# Mutating a minibinder against a DUF3006 protein

Our target is a DUF3006 domain-containing protein from Priestia koreensis.

Here is its sequence: MKGIVDQLEGPFAVIEIDGETQDFDRNIFNEEIEVGDVVEIVEGKGIVLKDETEKRRADVQKLMDELFEF

And here is our starting minibinder: SRQREILEILIELADLLGPFRLDEELTAELDPQERPSPDGEMGLYLDVEVRRRDTGEVVRIITLPIKNPEAMVEAARDLDLMKAIVRFRLAQ

Here is the predicted structure of the unmutated complex.
């Protein structure tokens, strides 16, 4: 299942999946995760989808530039 | 006026979103505002109030001057996107 890291709370990652949040142990990921990362969870293991994460961050940055004055 | 109409829509959407968590200690809440800009004309601003979860104390207010009000209304209908925008700005 695919989601976005919404928040990090100590040993837990709060991940938004299909508009709802679920808590996951940060230890299911074998790398550092950050808020806003696009992740995939398969068979109890999580990975960061780097290309999708970069695209999402660029999309958010572009939207910030469009909506707000610096 | 159109700007006033947009402000009222933004206020309604901000109320729908309500306060949301940033981390273990902090929450954010959106507060759209109309006030004079530096050039003296009335402008639209998105204030972000950051509060401590345990006390409710305001620790920071960030102001984002809105330059494209029509696009802002369209973006604000996506409440998850609004949270992402706030988190992105706070990480800067």

Every structure and binding effect we discuss comes from computer prediction, not from the bench.

## 1. M72N

We begin in the binder's second helix, where Met72 rests against the target's Leu67 and Phe68. With M72N in place, predicted binding is worse, and no reliable pose emerges. A short, polar asparagine probably covers these greasy side chains poorly.

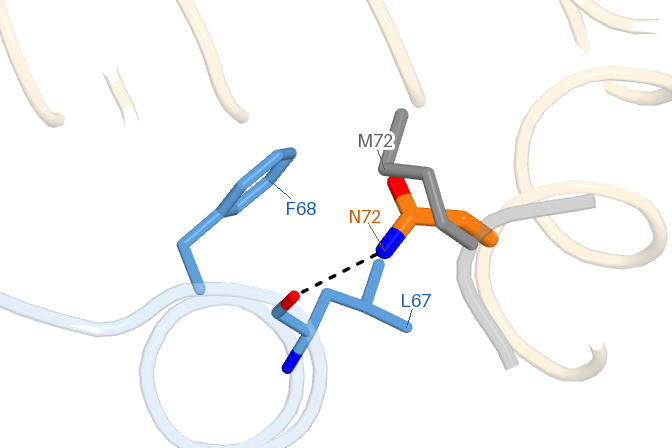
M72N beside target Leu67 and Phe68, with the old side chain gray, the new one orange and target residues blue. In every panel, a dashed line is a polar contact in that particular model; some don't hold up in repeat predictions, and the text doesn't count them.

## 2. F88L

In the binder's third helix, Phe88 covers target Val60, Gln61 and Met64. Introducing F88L produces essentially no change in predicted binding. Leucine reaches the same residues, so the ring seems dispensable. Without a gain, though, we keep the design we had.

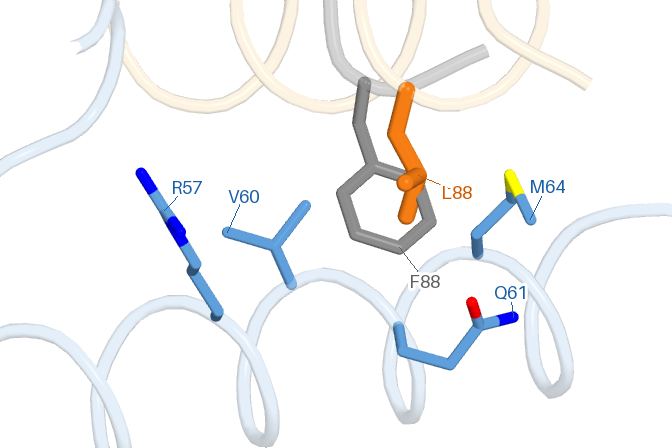
F88L with target Val60, Gln61 and Met64.

## 3. L81M

On the same helix, Leu81 meets target Leu63. Variant L81M is modelled as equivalent to the starting design. Methionine keeps that contact and adds target Val60, suggesting that either hydrophobic side chain fits.

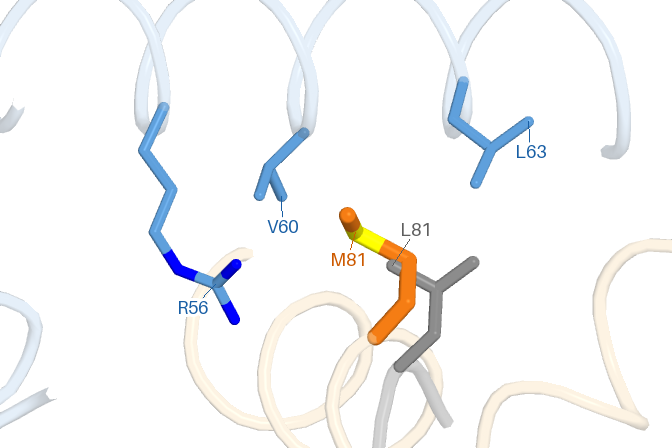
L81M with target Arg56, Val60 and Leu63.

## 4. D23Q/D80Y

The binder's Asp23, in strand one, grazes target Gln7, while Asp80, in helix three, sits against the similarly charged target Glu16. D23Q/D80Y appears detrimental to predicted binding. Tyrosine may be too bulky, but we have no trustworthy pose and cannot separate the mutations.

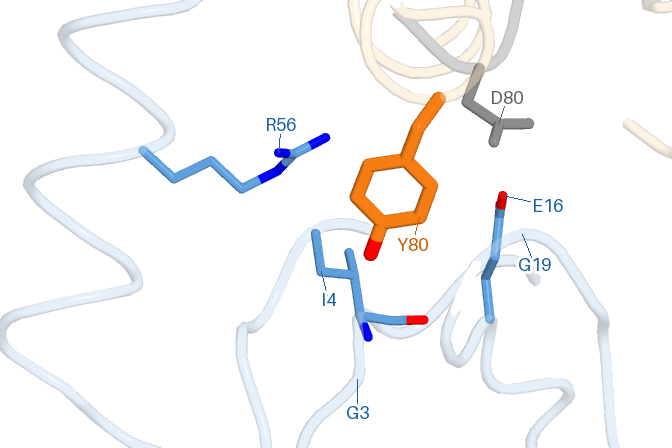
D80Y with target Ile4, Glu16 and Arg56.

## 5. D23L/A84G

Now binder Asp23 changes along with Ala84, which brushes target Arg56 and Val60 from helix three. With D23L/A84G, we expect far worse binding, and the pose is uncertain. Glycine may loosen the helix, although losing Asp23, common to this variant and the previous one, could also matter.

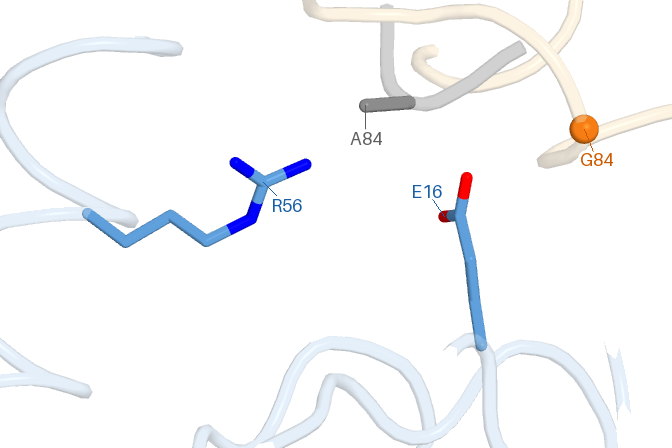
A84G, laid onto the earlier design's pose, with target Glu16 and Arg56.

## 6. R53E

Arg53 lies in a binder loop with no lasting target contact. R53E produces no net change in computed binding. Glutamate finds no partner either, which may explain why reversing the charge matters so little.

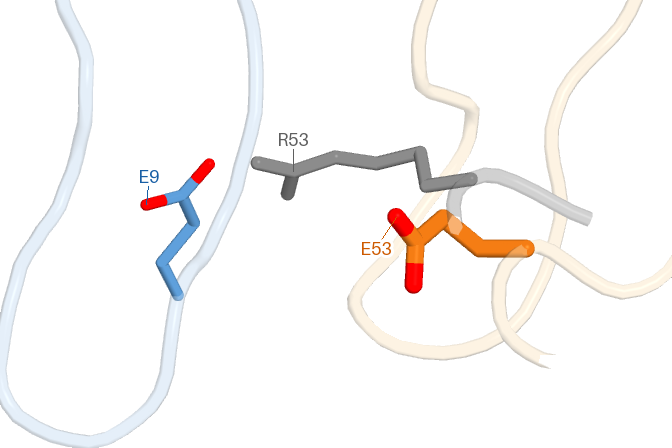
R53E with target Glu9.

## 7. M82F

Back in helix three, binder Met82 also lacks a steady contact. Variant M82F is predicted to be an improved binder and becomes the best design so far.

The ring has no steady target partner either, but contacts shift elsewhere. Binder Arg53 forms a salt bridge with target Glu9, Arg21 hydrogen-bonds to target Gln7, and Ile85 reaches target Val60, while the loop at Ile66 and Lys67 loses some packing. Perhaps phenylalanine acts indirectly, by settling the binder's own core.

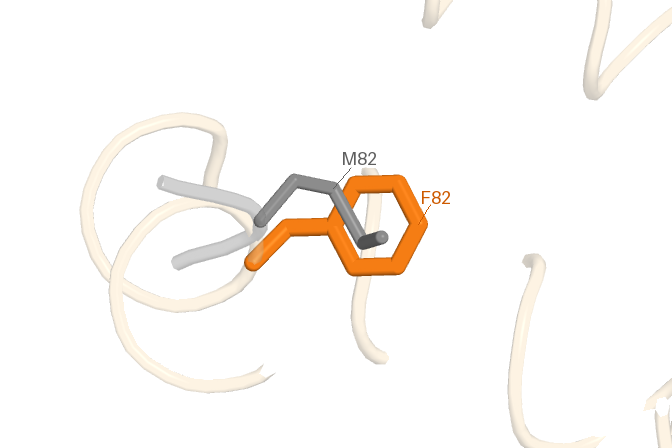
M82F, with no target residue close enough to draw.

## 8. A75I

In binder helix two, Ala75 just reaches target Leu67. A75I appears harmful to modelled binding. Isoleucine does settle against target Leu63 and Leu67, but the contacts just gained with target Gln7 and Val60 disappear. The extra bulk may nudge the partners out of alignment.

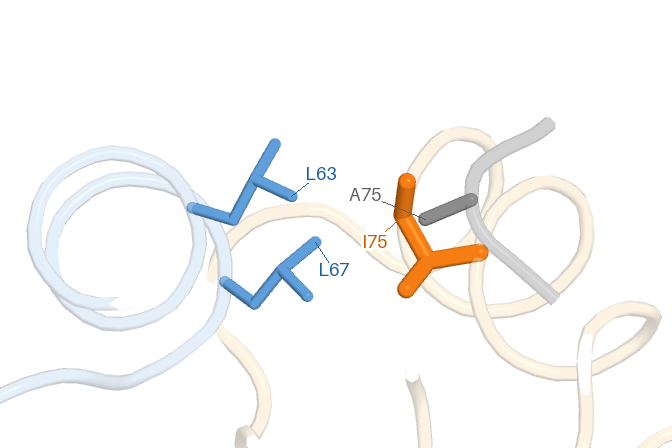
A75I with target Leu63 and Leu67.

## 9. I85V/R89A

On helix three, Ile85 touches target Val60, Leu63, Met64 and Leu67, and Arg89 lies along target Met64, Phe68 and Phe70. With I85V/R89A in place, the design is predicted to bind better, so both mutations stay.

Valine gives up target Leu67, which binder Phe82 now touches, and alanine retains target Met64 and Phe68. Smaller, uncharged side chains may let this hydrophobic surface seat more comfortably, though we can credit neither mutation alone.

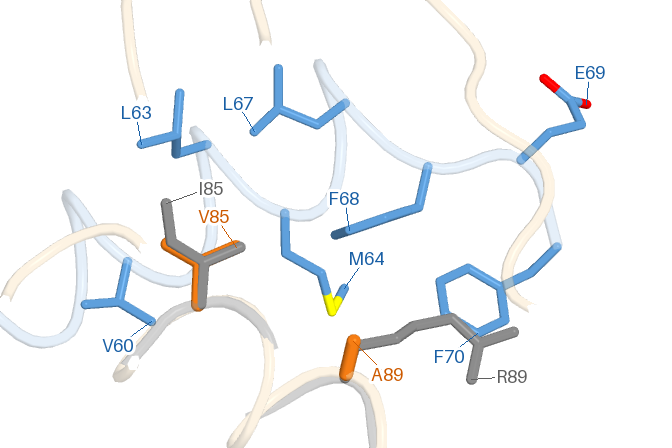
I85V/R89A with target Val60, Leu63, Met64, Leu67, Phe68 and Phe70.

## 10. D80S

Binder Asp80 still faces target Glu16. Introduced into the best design so far, D80S produces a predicted gain in binding, and we carry it forward.

Serine hydrogen-bonds to target Glu16 and Arg56, and binder Lys83 gains a salt bridge to that same glutamate. We have probably traded repulsion for attraction. The earlier tyrosine variant also removed the charge, so serine's small size may matter too.

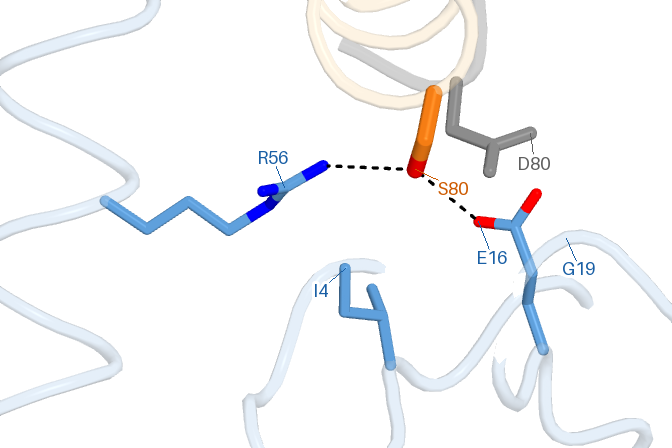
D80S with target Ile4, Glu16 and Arg56.

## 11. R21P

In strand one, binder Arg21 touches target Gln7 and forms a salt bridge with target Glu9. Variant R21P is predicted to behave much like the best design so far, so arginine stays. Proline keeps the Gln7 contact but loses the bridge, while binder Glu24 gains a hydrogen bond to the backbone of target Gly10, possibly compensating.

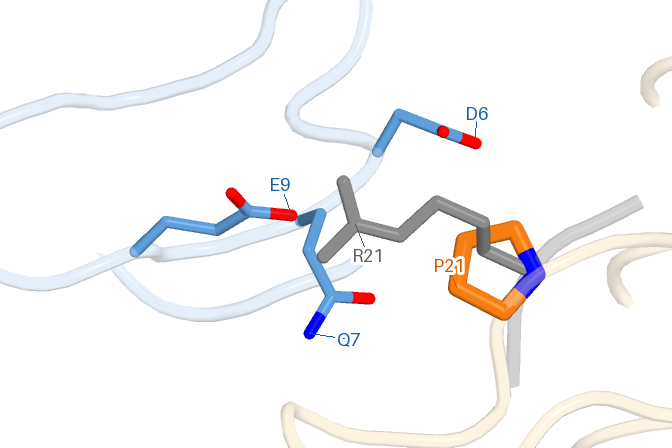
R21P with target Asp6, Gln7 and Glu9.

## 12. I66L

Ile66, in a binder loop, only skims target Leu67. I66L appears unfavorable for computed binding. Leucine lightly touches target Leu67 and Phe68, some packing is added elsewhere, and binder Ala89 loses target Met64. These contacts offer no clear explanation.

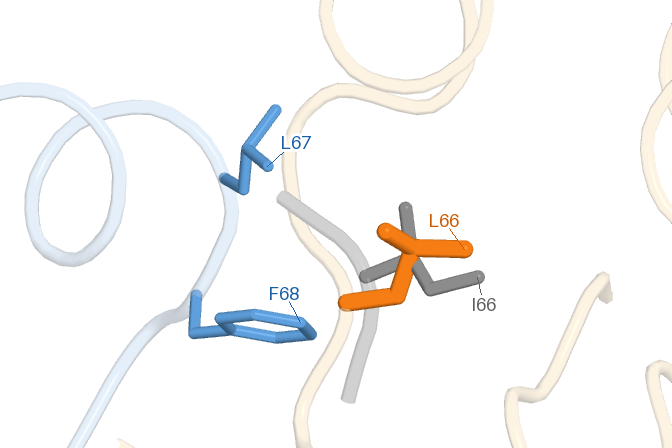
I66L with target Leu67 and Phe68.

## 13. L64P

In the binder's fourth strand, Leu64 lies against target Phe68 and Phe70. With L64P, predicted binding is far worse. Proline still touches both rings, although binder Arg53 loses its salt bridge and Ala89 loses target Phe68. The backbone is a likely culprit: proline lacks an amide hydrogen and often distorts strands.

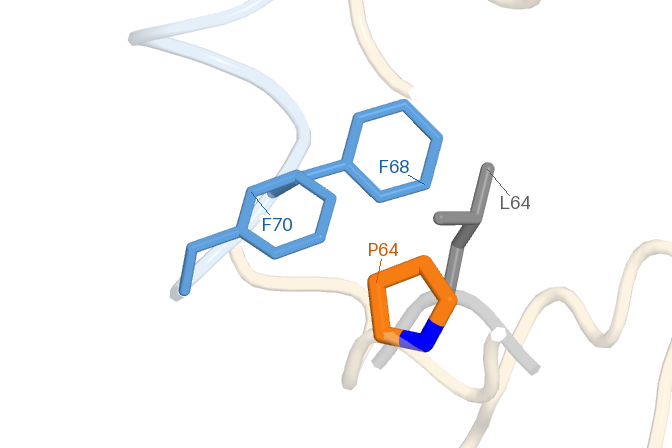
L64P with target Phe68 and Phe70.

## 14. R53K/V85M

The binder's Arg53 pairs with target Glu9, and its Val85 nestles among target Val60, Leu63 and Met64. Introducing R53K/V85M produces a loss in modelled binding. Lysine drops the bridge, methionine trades target Val60 for Leu67, and binder Ala89 and Gln92 lose packing. The missing bridge, crowding along the helix, or both could be responsible.

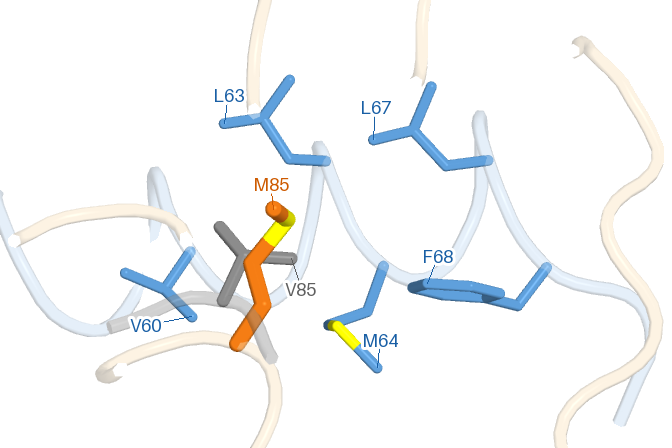
V85M with target Val60, Leu63, Met64 and Leu67.

## 15. E24R/L46V

Binder Glu24, in a loop, grazes the target from Gln7 to Gly10, while Leu46, in strand three, supports target Phe68. Variant E24R/L46V is predicted to be a severely compromised binder. Arginine touches target Glu9, but valine falls short of Phe68, and binder Pro65 loses its backbone bond to target Glu69. A looser hold on the target's tail is plausible, though arginine may contribute, since binder Arg53 loses its bridge.

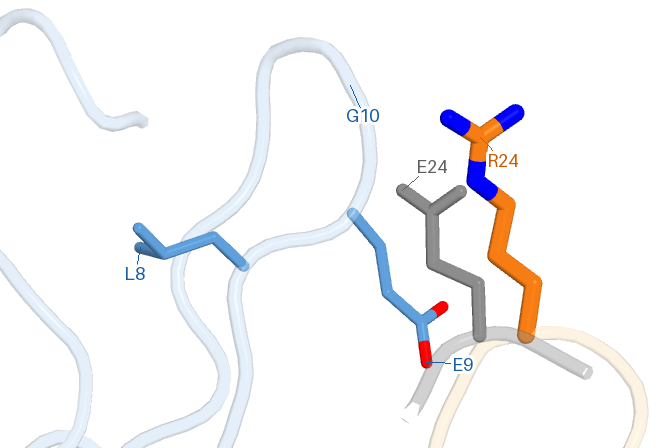
E24R with target Leu8, Glu9 and Gly10.

## 16. K67F

From its loop, binder Lys67 hydrogen-bonds to the backbone of target Asp65 and Leu67 and leans on target Phe68 and Glu69. K67F appears detrimental to predicted binding. Phenylalanine preserves the packing and the main-chain bond to Leu67, but its ring cannot replace the bond to Asp65. Binder Pro65 also loses its backbone bond, so these polar links probably matter.

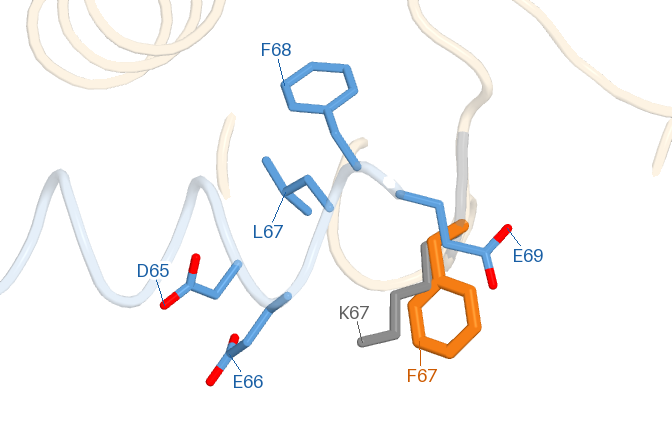
K67F with target residues Asp65 through Glu69.

## 17. N68M/F88W

Binder Asn68, in a loop, brushes target Glu66 and Leu67, and Phe88 still covers target Val60, Gln61 and Met64. With N68M/F88W, we expect much weaker binding. Both replacements keep their neighbors, but binder Lys67 loses its bond to target Asp65, and Gln92 leaves target Met64. Tryptophan may be oversized, or methionine may disturb the loop.

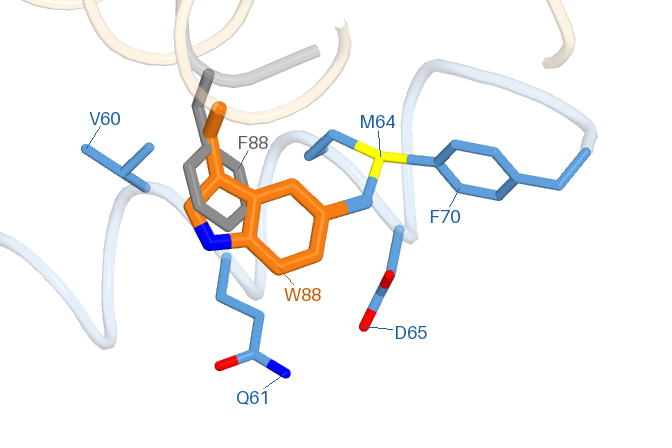
F88W with target Val60, Gln61 and Met64.

## 18. F82W

Binder Phe82, in helix three, now rests on target Leu67. Introduced into the best design so far, F82W produces a large predicted loss in binding. That contact vanishes, as do those from binder Ser80 to target Glu16 and from Val85 to target Val60. The site seems to accommodate phenylalanine, whereas a larger ring may displace the helix.

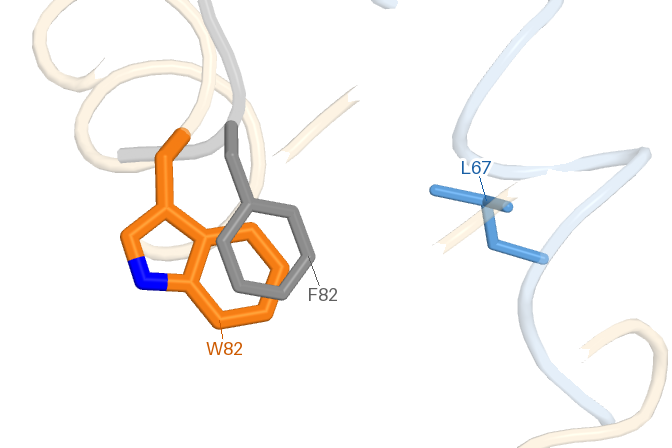
F82W with target Leu67.

## What this target wants

Our best design overall is M82F/I85V/R89A/D80S, from variant 10. It is predicted to bind far better than the start, with a confidently modelled interface.

Here is its sequence: SRQREILEILIELADLLGPFRLDEELTAELDPQERPSPDGEMGLYLDVEVRRRDTGEVVRIITLPIKNPEAMVEAARDLSLFKAVVRFALAQ

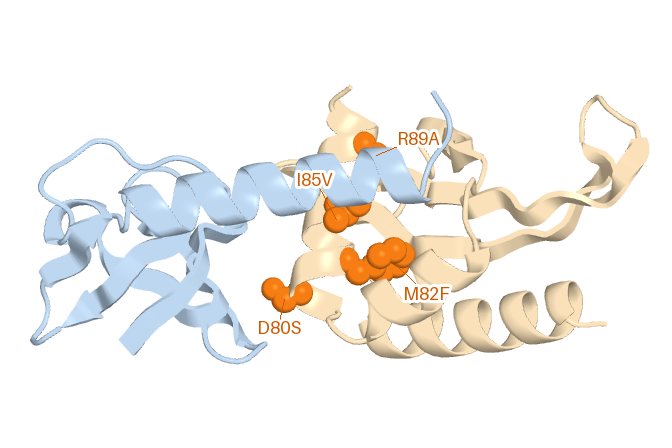
The final complex, with the target pale blue, the binder pale orange and side chains that differ from the start as orange spheres.

So what should we take away? The predictions favor a closely fitted hydrophobic surface against target Val60, Leu63, Met64, Leu67, Phe68 and Phe70. On the binder, that means leucine at 46 and 64, methionine at 72, leucine or methionine at 81, phenylalanine at 82, and phenylalanine or leucine at 88. Smaller residues complete the fit: Ala75, and Val85 together with Ala89.

Around this patch, they favor hydrogen bonds from binder Pro65 and Lys67 to the backbone of the target's tail, and a small, neutral, polar residue at 80. Binder Arg21, Arg53, Lys83 and Arg87 complement the target's acidic Asp6, Glu9 and Glu16, although the bridge from Arg21 seems dispensable.

The predictions argue against asparagine at binder position 72, proline at 64, leucine at 66, phenylalanine at 67, a negative charge at 80, and excess bulk at 75 or 82. Large residues at 80 and 85, and tryptophan at 88, are also suspect, though we saw them only in paired mutations. For this target, predicted binding seems to depend more on fit than on added contact.